Researcher: A lone tryptophan marks one end of the site on our target, a bromo domain-containing protein from Rotaria sp. Silwood2.

The target sequence is: MAWPFQKPVDIKDVPNYYSIIKDPMDLTTLKTKVMNSKFKTICDYIRDVNKIFNNCRQFNPINSTFSQCANVVDNYFRQLLENLMIKDYN

The starting 68-residue minibinder is: PKDIFKKRLEMIIDFLFELFEELEKSAKKKGGGDKDFLPDLNDDFVDKALKEITKAREEEADEEDDED

Computed backbone of the complex, before any changes:
């Protein structure tokens, strides 16, 4: 079973995913965008990260493993972001 | 200006990769049937990531003083 966070969801694995999720995002795509300087503001970056979590919760049931993982990682992402932003960008 | 912003964003992404990999390993160790491994990931993992990010920020400040 391929997890829907690290790489784009493969249509062969989940045929209906892209009919339901119109704004897909994953960590590999996100990293490539950062490396290519595609983000002009921190807000744009955060918006794309949030897509990873929100798409997962939209597609999967609320008590599924994937939705619960999205909630856990979302919480840790916000903690990391606050530490970065408060100290350097306040 | 330097790409301090870019480096920090990459570090967060790398941490999220590691976090998802650890969650995936935990699910497989429990046989993949039940989901009770969530959401109490040990704080040592998060604390390590925060220390690495903080250390990188301190190293970036030293580079602005231009030692090498």
């Amino acid at each position: 079973m391929a997890w829907p966070f690290q790489k784009p969801v493969d249509i062969k694995d989940v045929p209906n995913y892209y009919s339901i999720i119109k704004d897909p995002m994953d960590l590999t795509t996100l990293k490539t965008k950062v490396m290519n300087s595609k983000f002009k503001t921190i807000c744009d970056y955060i918006r794309d990260v949030n897509k990873i979590f929100n798409n997962c919760r939209q597609f999967n049931p609320i008590n599924s493993t994937f939705s619960q993982c999205a909630n856990v990682v979302d919480n840790y992402f916000r903690q990391l972001l606050e530490n970065l932003m408060i100290k350097d960008y306040n | 200006p330097k790409d301090i912003f870019k480096k920090r964003l990459e570090m967060i992404i790398d941490f999220l990769f590691e976090l998802f990999e650890e969650l995936e390993k935990s699910a497989k160790k429990k046989g993949g049937g039940d989901k009770d491994f969530l959401p109490d990931l040990n704080d040592d993992f998060v604390d390590k990531a925060l220390k690495e990010i903080t250390k990188a920020r301190e190293e970036e400040a030293d580079e602005e003083d231009d030692e090498d």

How do they meet?

Modeller: Every structure and outcome here is computed rather than measured. The binder's first helix runs from target Ile42, past Tyr45 and Leu27, to that tryptophan, Trp3. Its second helix lies along target Val72, Tyr76 and Leu84. Each variant is compared with the parent sequence, meaning the best design so far.

Researcher: Verdict on p.Phe5Met, p.Lys6Thr and p.Phe20Val together?

Modeller: Neutral, as predicted, so the parent sequence stays. Binder Met5 only grazes target Ile42, binder Thr6 loses lysine's hydrogen bonds to target Met35 and Ser37, and binder Val20 gives up target Trp3, Leu27 and Phe53. The contacts don't explain why these losses are tolerated.

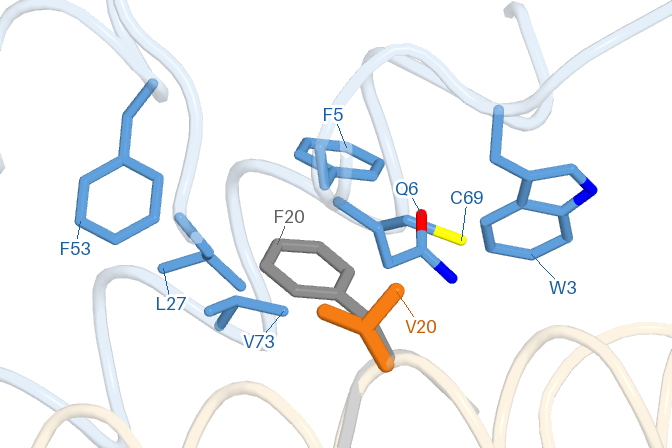
Binder p.Phe20Val, old side chain gray and new orange, with target residues including Trp3, Phe5 and Val73 in blue. Throughout, dashed lines are the polar contacts of just the one model drawn; the discussion ignores those that don't recur across predictions.

Researcher: Is the variant with p.Phe5Leu, p.Phe15Tyr and p.Glu24Pro a weaker or stronger partner?

Modeller: Weaker, the prediction suggests. The original residues touch target Ile42, Leu80 and Trp3 respectively, but the variant cannot be placed reliably. Proline may disrupt the first helix, though no mutation can be blamed individually.

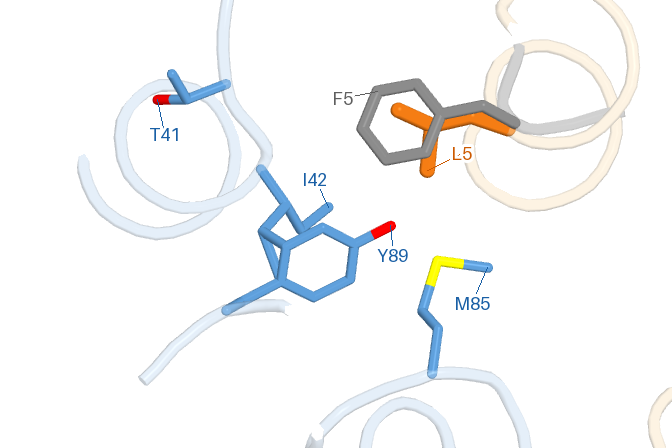
Binder p.Phe5Leu near target Thr41 and Ile42.

Researcher: True or false: p.Phe20Val with p.Pro39Lys would boost affinity.

Modeller: True, predicted affinity goes up, and both are carried forward. Binder Val20 keeps target Phe5, Gln6, Leu27 and Val73 while losing Trp3 and Phe53. Binder Lys39 finds no lasting partner, whereas proline rests on target Val72. Elsewhere, binder Leu9 gains target Phe39, perhaps reflecting a resettled helix. Neither mutation earns the credit alone.

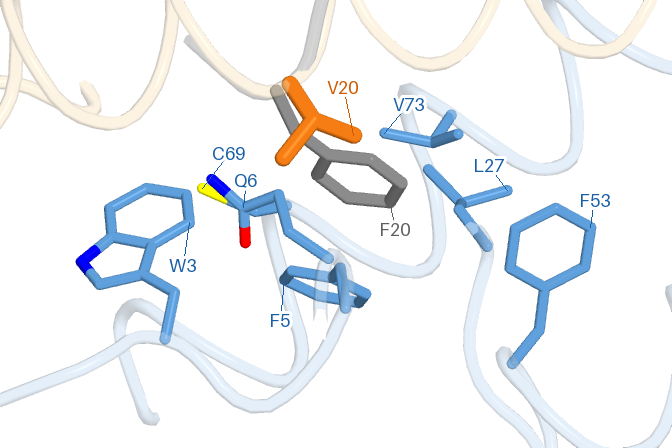
Binder p.Phe20Val among target Phe5, Gln6, Leu27 and Val73.

Researcher: Explain what p.Ile12Leu does to binding.

Modeller: It impairs predicted binding. Leucine branches farther from the backbone and trades target Phe77 for Leu81, while binder Leu9 loses its backbone hydrogen bond to target Tyr45. The new shape may unsettle its neighbours in this parent sequence.

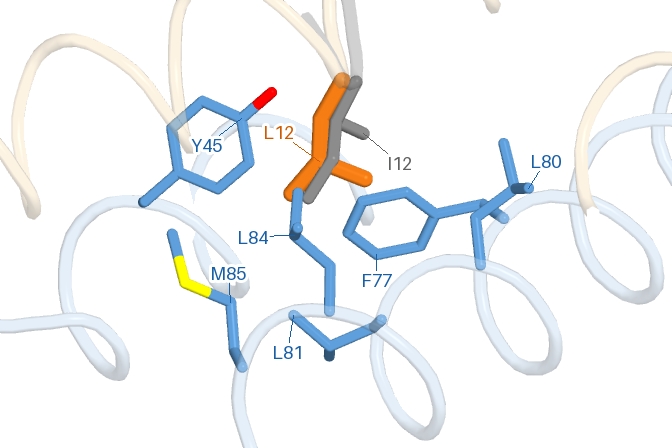
Binder p.Ile12Leu among target Tyr45, Phe77, Leu81 and Leu84.

Researcher: Is p.Leu19Phe a help, a hindrance, or neither?

Modeller: A help to modelled binding, and it joins the parent sequence. Phenylalanine retains leucine's contacts with target Val73 and Tyr76 and adds Val72. The broader ring probably covers this hydrophobic patch more fully.

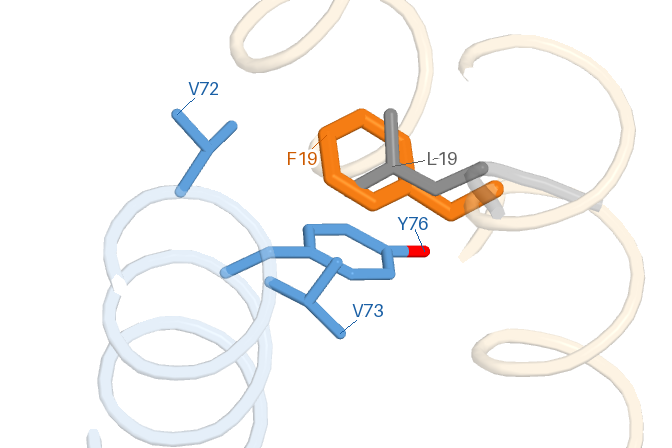
Binder p.Leu19Phe beside target Val72, Val73 and Tyr76.

Researcher: Verdict on p.Ile53Val?

Modeller: Neutral in the prediction, so isoleucine stays. Both side chains lean on target Leu84, suggesting that the extra carbon adds little.

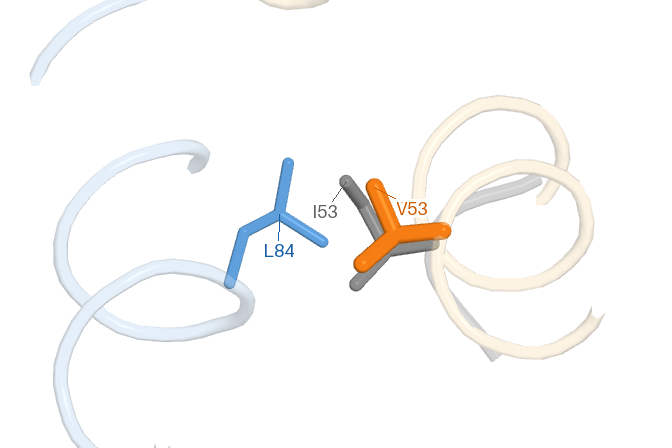
Binder p.Ile53Val beside target Leu84.

Researcher: Do p.Lys35Glu, p.Leu38Met and p.Ile53Leu make a weaker or stronger partner?

Modeller: Stronger, by prediction, and all three are kept. Binder Met38 settles against target Val72, which leucine only brushes. Binder position 35 still has no stable contact, and position 53 leaves target Leu84. Binder Arg8 gains a salt bridge to target Asp88, and binder Arg57 a hydrogen bond to target Asn83. Methionine's reach may help, but its effect isn't isolated.

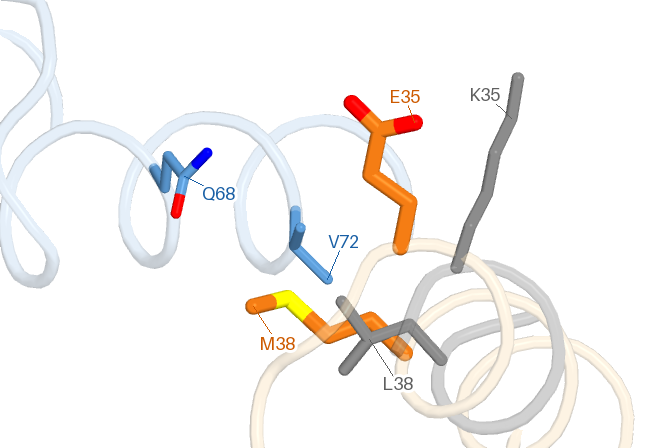
Binder p.Leu38Met and p.Lys35Glu with target Gln68 and Val72.

Researcher: True or false: p.Phe17Ile would raise affinity.

Modeller: False; computed affinity goes down. The ring spans target Gln6, Leu27 and Thr28, whereas isoleucine reaches Leu27 and Lys31. A compact, branched side chain seems less suited to that stretch.

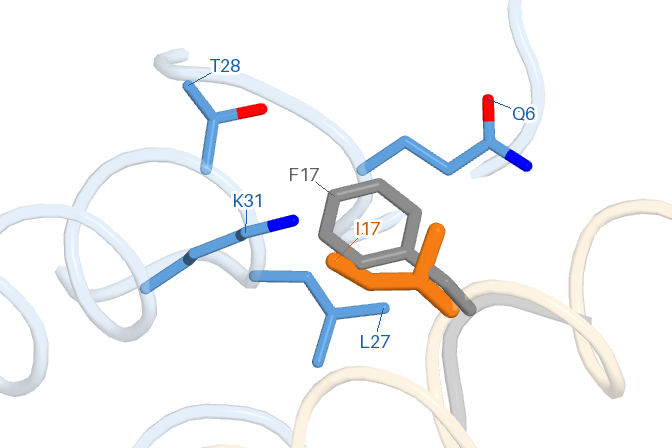
Binder p.Phe17Ile near target Gln6, Leu27, Thr28 and Lys31.

Researcher: Explain what p.Phe5Met does on its own.

Modeller: It impairs modelled binding. Phenylalanine lies against target Lys40, Thr41 and Ile42, and methionine abandons them for Leu84. Binder Leu9 also loses target Phe39, so the ring may hold this end of the helix against the target's loop.

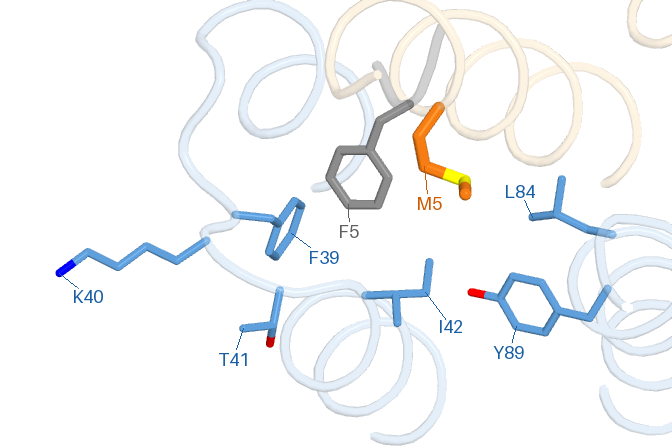
Binder p.Phe5Met with target Lys40, Thr41, Ile42 and Leu84.

Researcher: Your verdict on p.Asn42Ala: help, hindrance, or neither?

Modeller: A predicted help, and it enters the parent sequence. Asparagine's hydrogen bond to target Gln79 disappears, and alanine merely skims target Val72 and Tyr76. The contacts don't account for the gain, though alanine's preference for helices might.

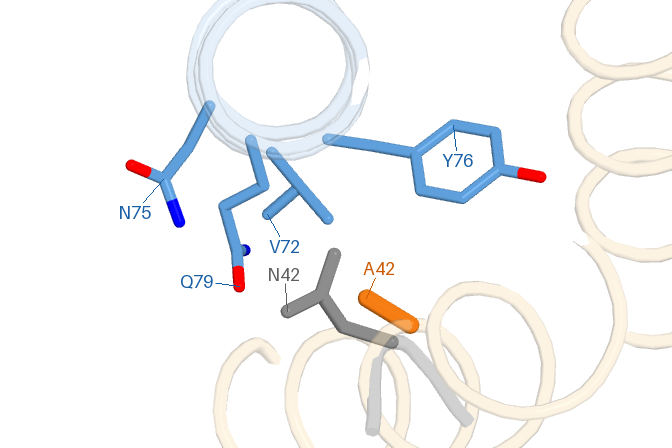
Binder p.Asn42Ala near target Val72, Tyr76 and Gln79.

Researcher: Verdict on p.Phe5Met in this new parent sequence?

Modeller: Detrimental, by a large predicted margin. Methionine leaves target Thr41 and Ile42 and scarcely reaches Asp88. Binder Leu9 again loses target Phe39, and binder Arg57 loses its bonds to target Asn83 and Asp88. Removing the ring apparently disturbs both helices.

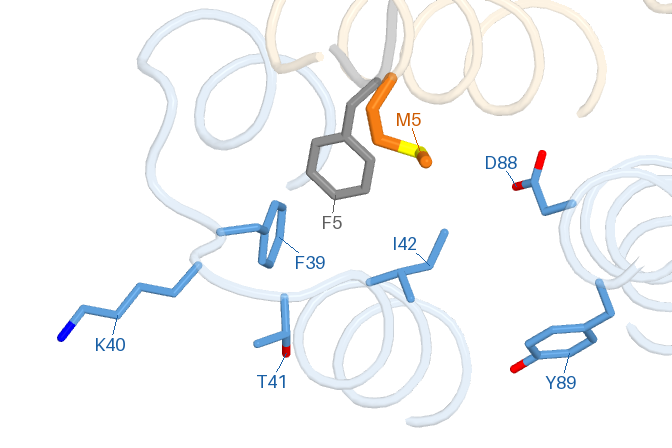
Binder p.Phe5Met with target Thr41, Ile42 and Asp88.

Researcher: Is the p.Ile12Leu variant now a weaker or stronger partner?

Modeller: Apparently neither, in the prediction, so isoleucine remains. Leucine again loses target Phe77, here gaining Tyr45 and Leu80. This time binder Leu9 keeps its hydrogen bond to target Tyr45, which may explain the milder result.

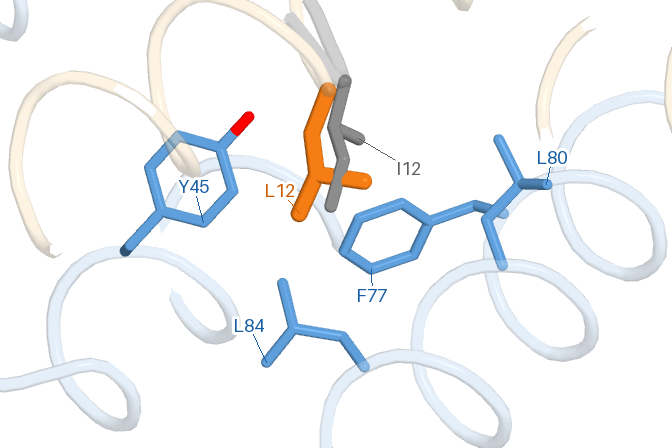
Binder p.Ile12Leu among target Tyr45, Phe77, Leu80 and Leu84.

Researcher: True or false: p.Leu9Ile would boost affinity.

Modeller: False; predicted affinity falls sharply. Isoleucine keeps target Val34 and Tyr45 but swaps Phe39 for Ile42, while binder Phe5 loses target Thr41 and Ile42. Branching next to the backbone may displace that neighbouring ring, even though the side chain's size is unchanged.

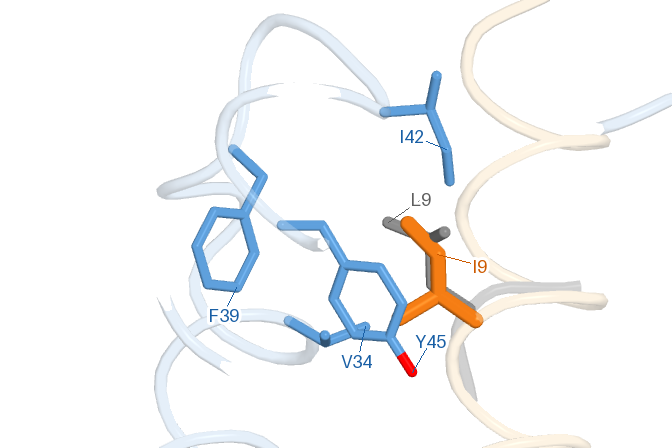
Binder p.Leu9Ile among target Val34, Phe39, Ile42 and Tyr45.

Researcher: Explain what p.Asp43Ala does to binding.

Modeller: It leaves predicted binding unchanged and isn't adopted. Neither residue engages the target consistently, so this charge probably matters little to the interface.

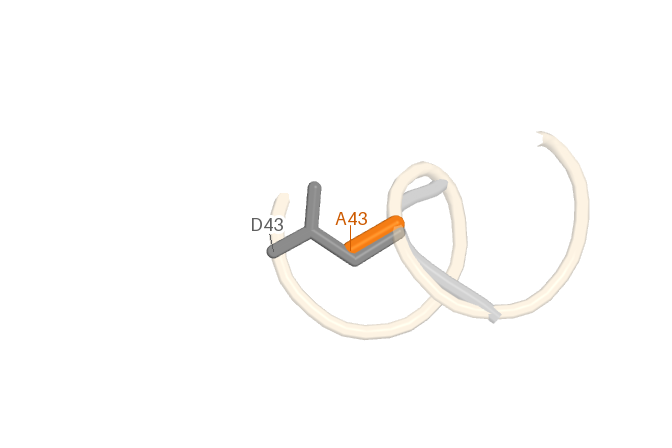
Binder p.Asp43Ala, with no target residue close enough to draw.

Researcher: Are p.Leu9Ala, p.Glu24Lys and p.Arg57Leu together a help, a hindrance, or neither?

Modeller: A major hindrance to computed binding. Binder Ala9 falls short of target Phe39, and binder Leu57 loses arginine's contacts with target Asn83, Lys87 and Asp88, including the salt bridge. Binder Lys24 preserves glutamate's contacts with target Trp3 and Gln6. Positions 9 and 57 are thus the likelier causes, but their effects can't be separated.

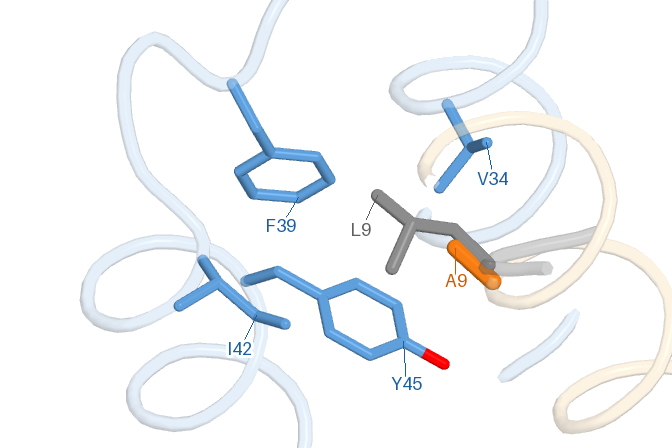
Binder p.Leu9Ala among target Val34, Phe39, Ile42 and Tyr45.

Researcher: Verdict on p.Phe17Tyr with p.Val20Asp?

Modeller: Strongly detrimental in the prediction. Binder Tyr17 replaces packing against target Thr28 with a hydrogen bond. Binder Asp20 forms hydrogen bonds to target Trp3 and Gln6 but loses Val73. Stripping water from a charge beside target Phe5 plausibly costs more than those bonds repay, although tyrosine may contribute too.

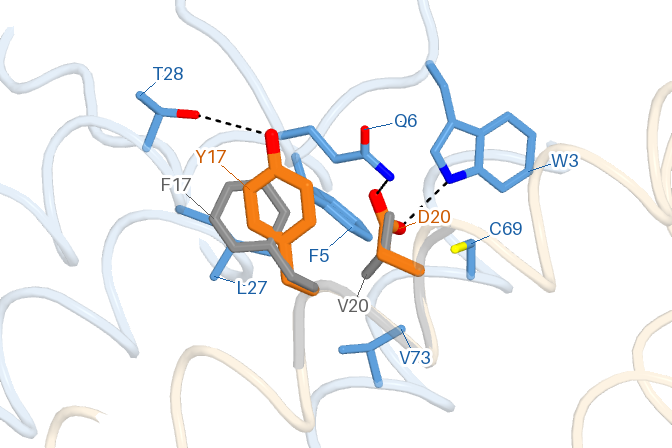
Binder p.Val20Asp and p.Phe17Tyr with target Trp3, Phe5, Gln6, Thr28 and Val73.

Researcher: Is the p.Glu10Leu variant a weaker or stronger partner?

Modeller: Neither, as modelled, so glutamate stays. It sits at the fringe of target Lys31, Val34 and Met35. Leucine fits more closely against Val34, but binder Leu9 loses target Phe39, possibly cancelling any benefit.

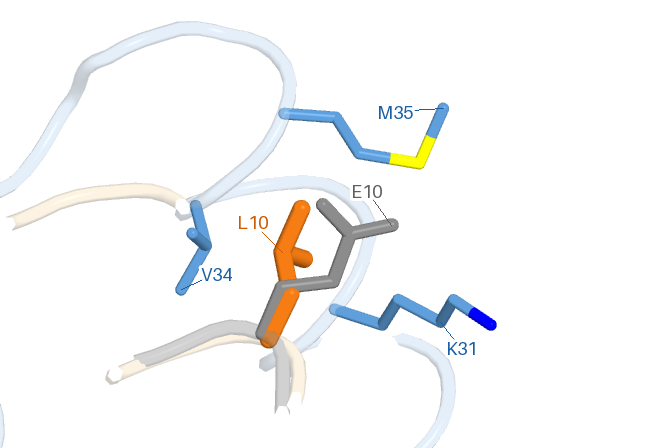
Binder p.Glu10Leu near target Lys31, Val34 and Met35.

Researcher: Which design comes out best overall?

Modeller: The one carrying p.Leu19Phe, p.Phe20Val, p.Lys35Glu, p.Leu38Met, p.Pro39Lys, p.Asn42Ala and p.Ile53Leu. It is predicted to bind far better than the starting design, with a confidently modelled interface.

Its sequence is: PKDIFKKRLEMIIDFLFEFVEELEKSAKKKGGGDEDFMKDLADDFVDKALKELTKAREEEADEEDDED

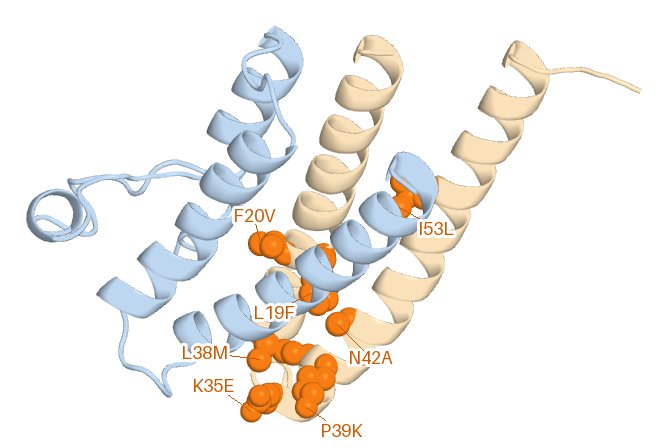
The final complex, target pale blue and binder pale orange, with side chains that differ from the start as orange spheres.

Researcher: What does this target want from a binder?

Modeller: The predictions favor a hydrophobic helix face with particular shapes along it. At one end, they favor an aromatic ring at binder position 5 against target Thr41 and Ile42, and leucine at binder position 9 against target Val34, Phe39 and Tyr45. In the middle, binder Ile12, Ile13 and Leu16 supply aliphatic packing. Toward target Trp3, they favor phenylalanine at binder positions 17 and 19, while a small nonpolar valine suffices at 20.

Around that face, the best model places binder Met38 on target Val72 and a small alanine at binder position 42. Salt bridges join binder Arg8 and Arg57 to target Asp88, and binder Asp14 to target Lys31, though none is tested alone.

In the binder, the predictions argue against methionine at 5 and isoleucine at 9 or 17, and leucine at 12 is neutral at best. Less certainly, since these come in combinations, they also disfavor proline within the first helix, a charge at 20, and shrinking Leu9 while removing Arg57.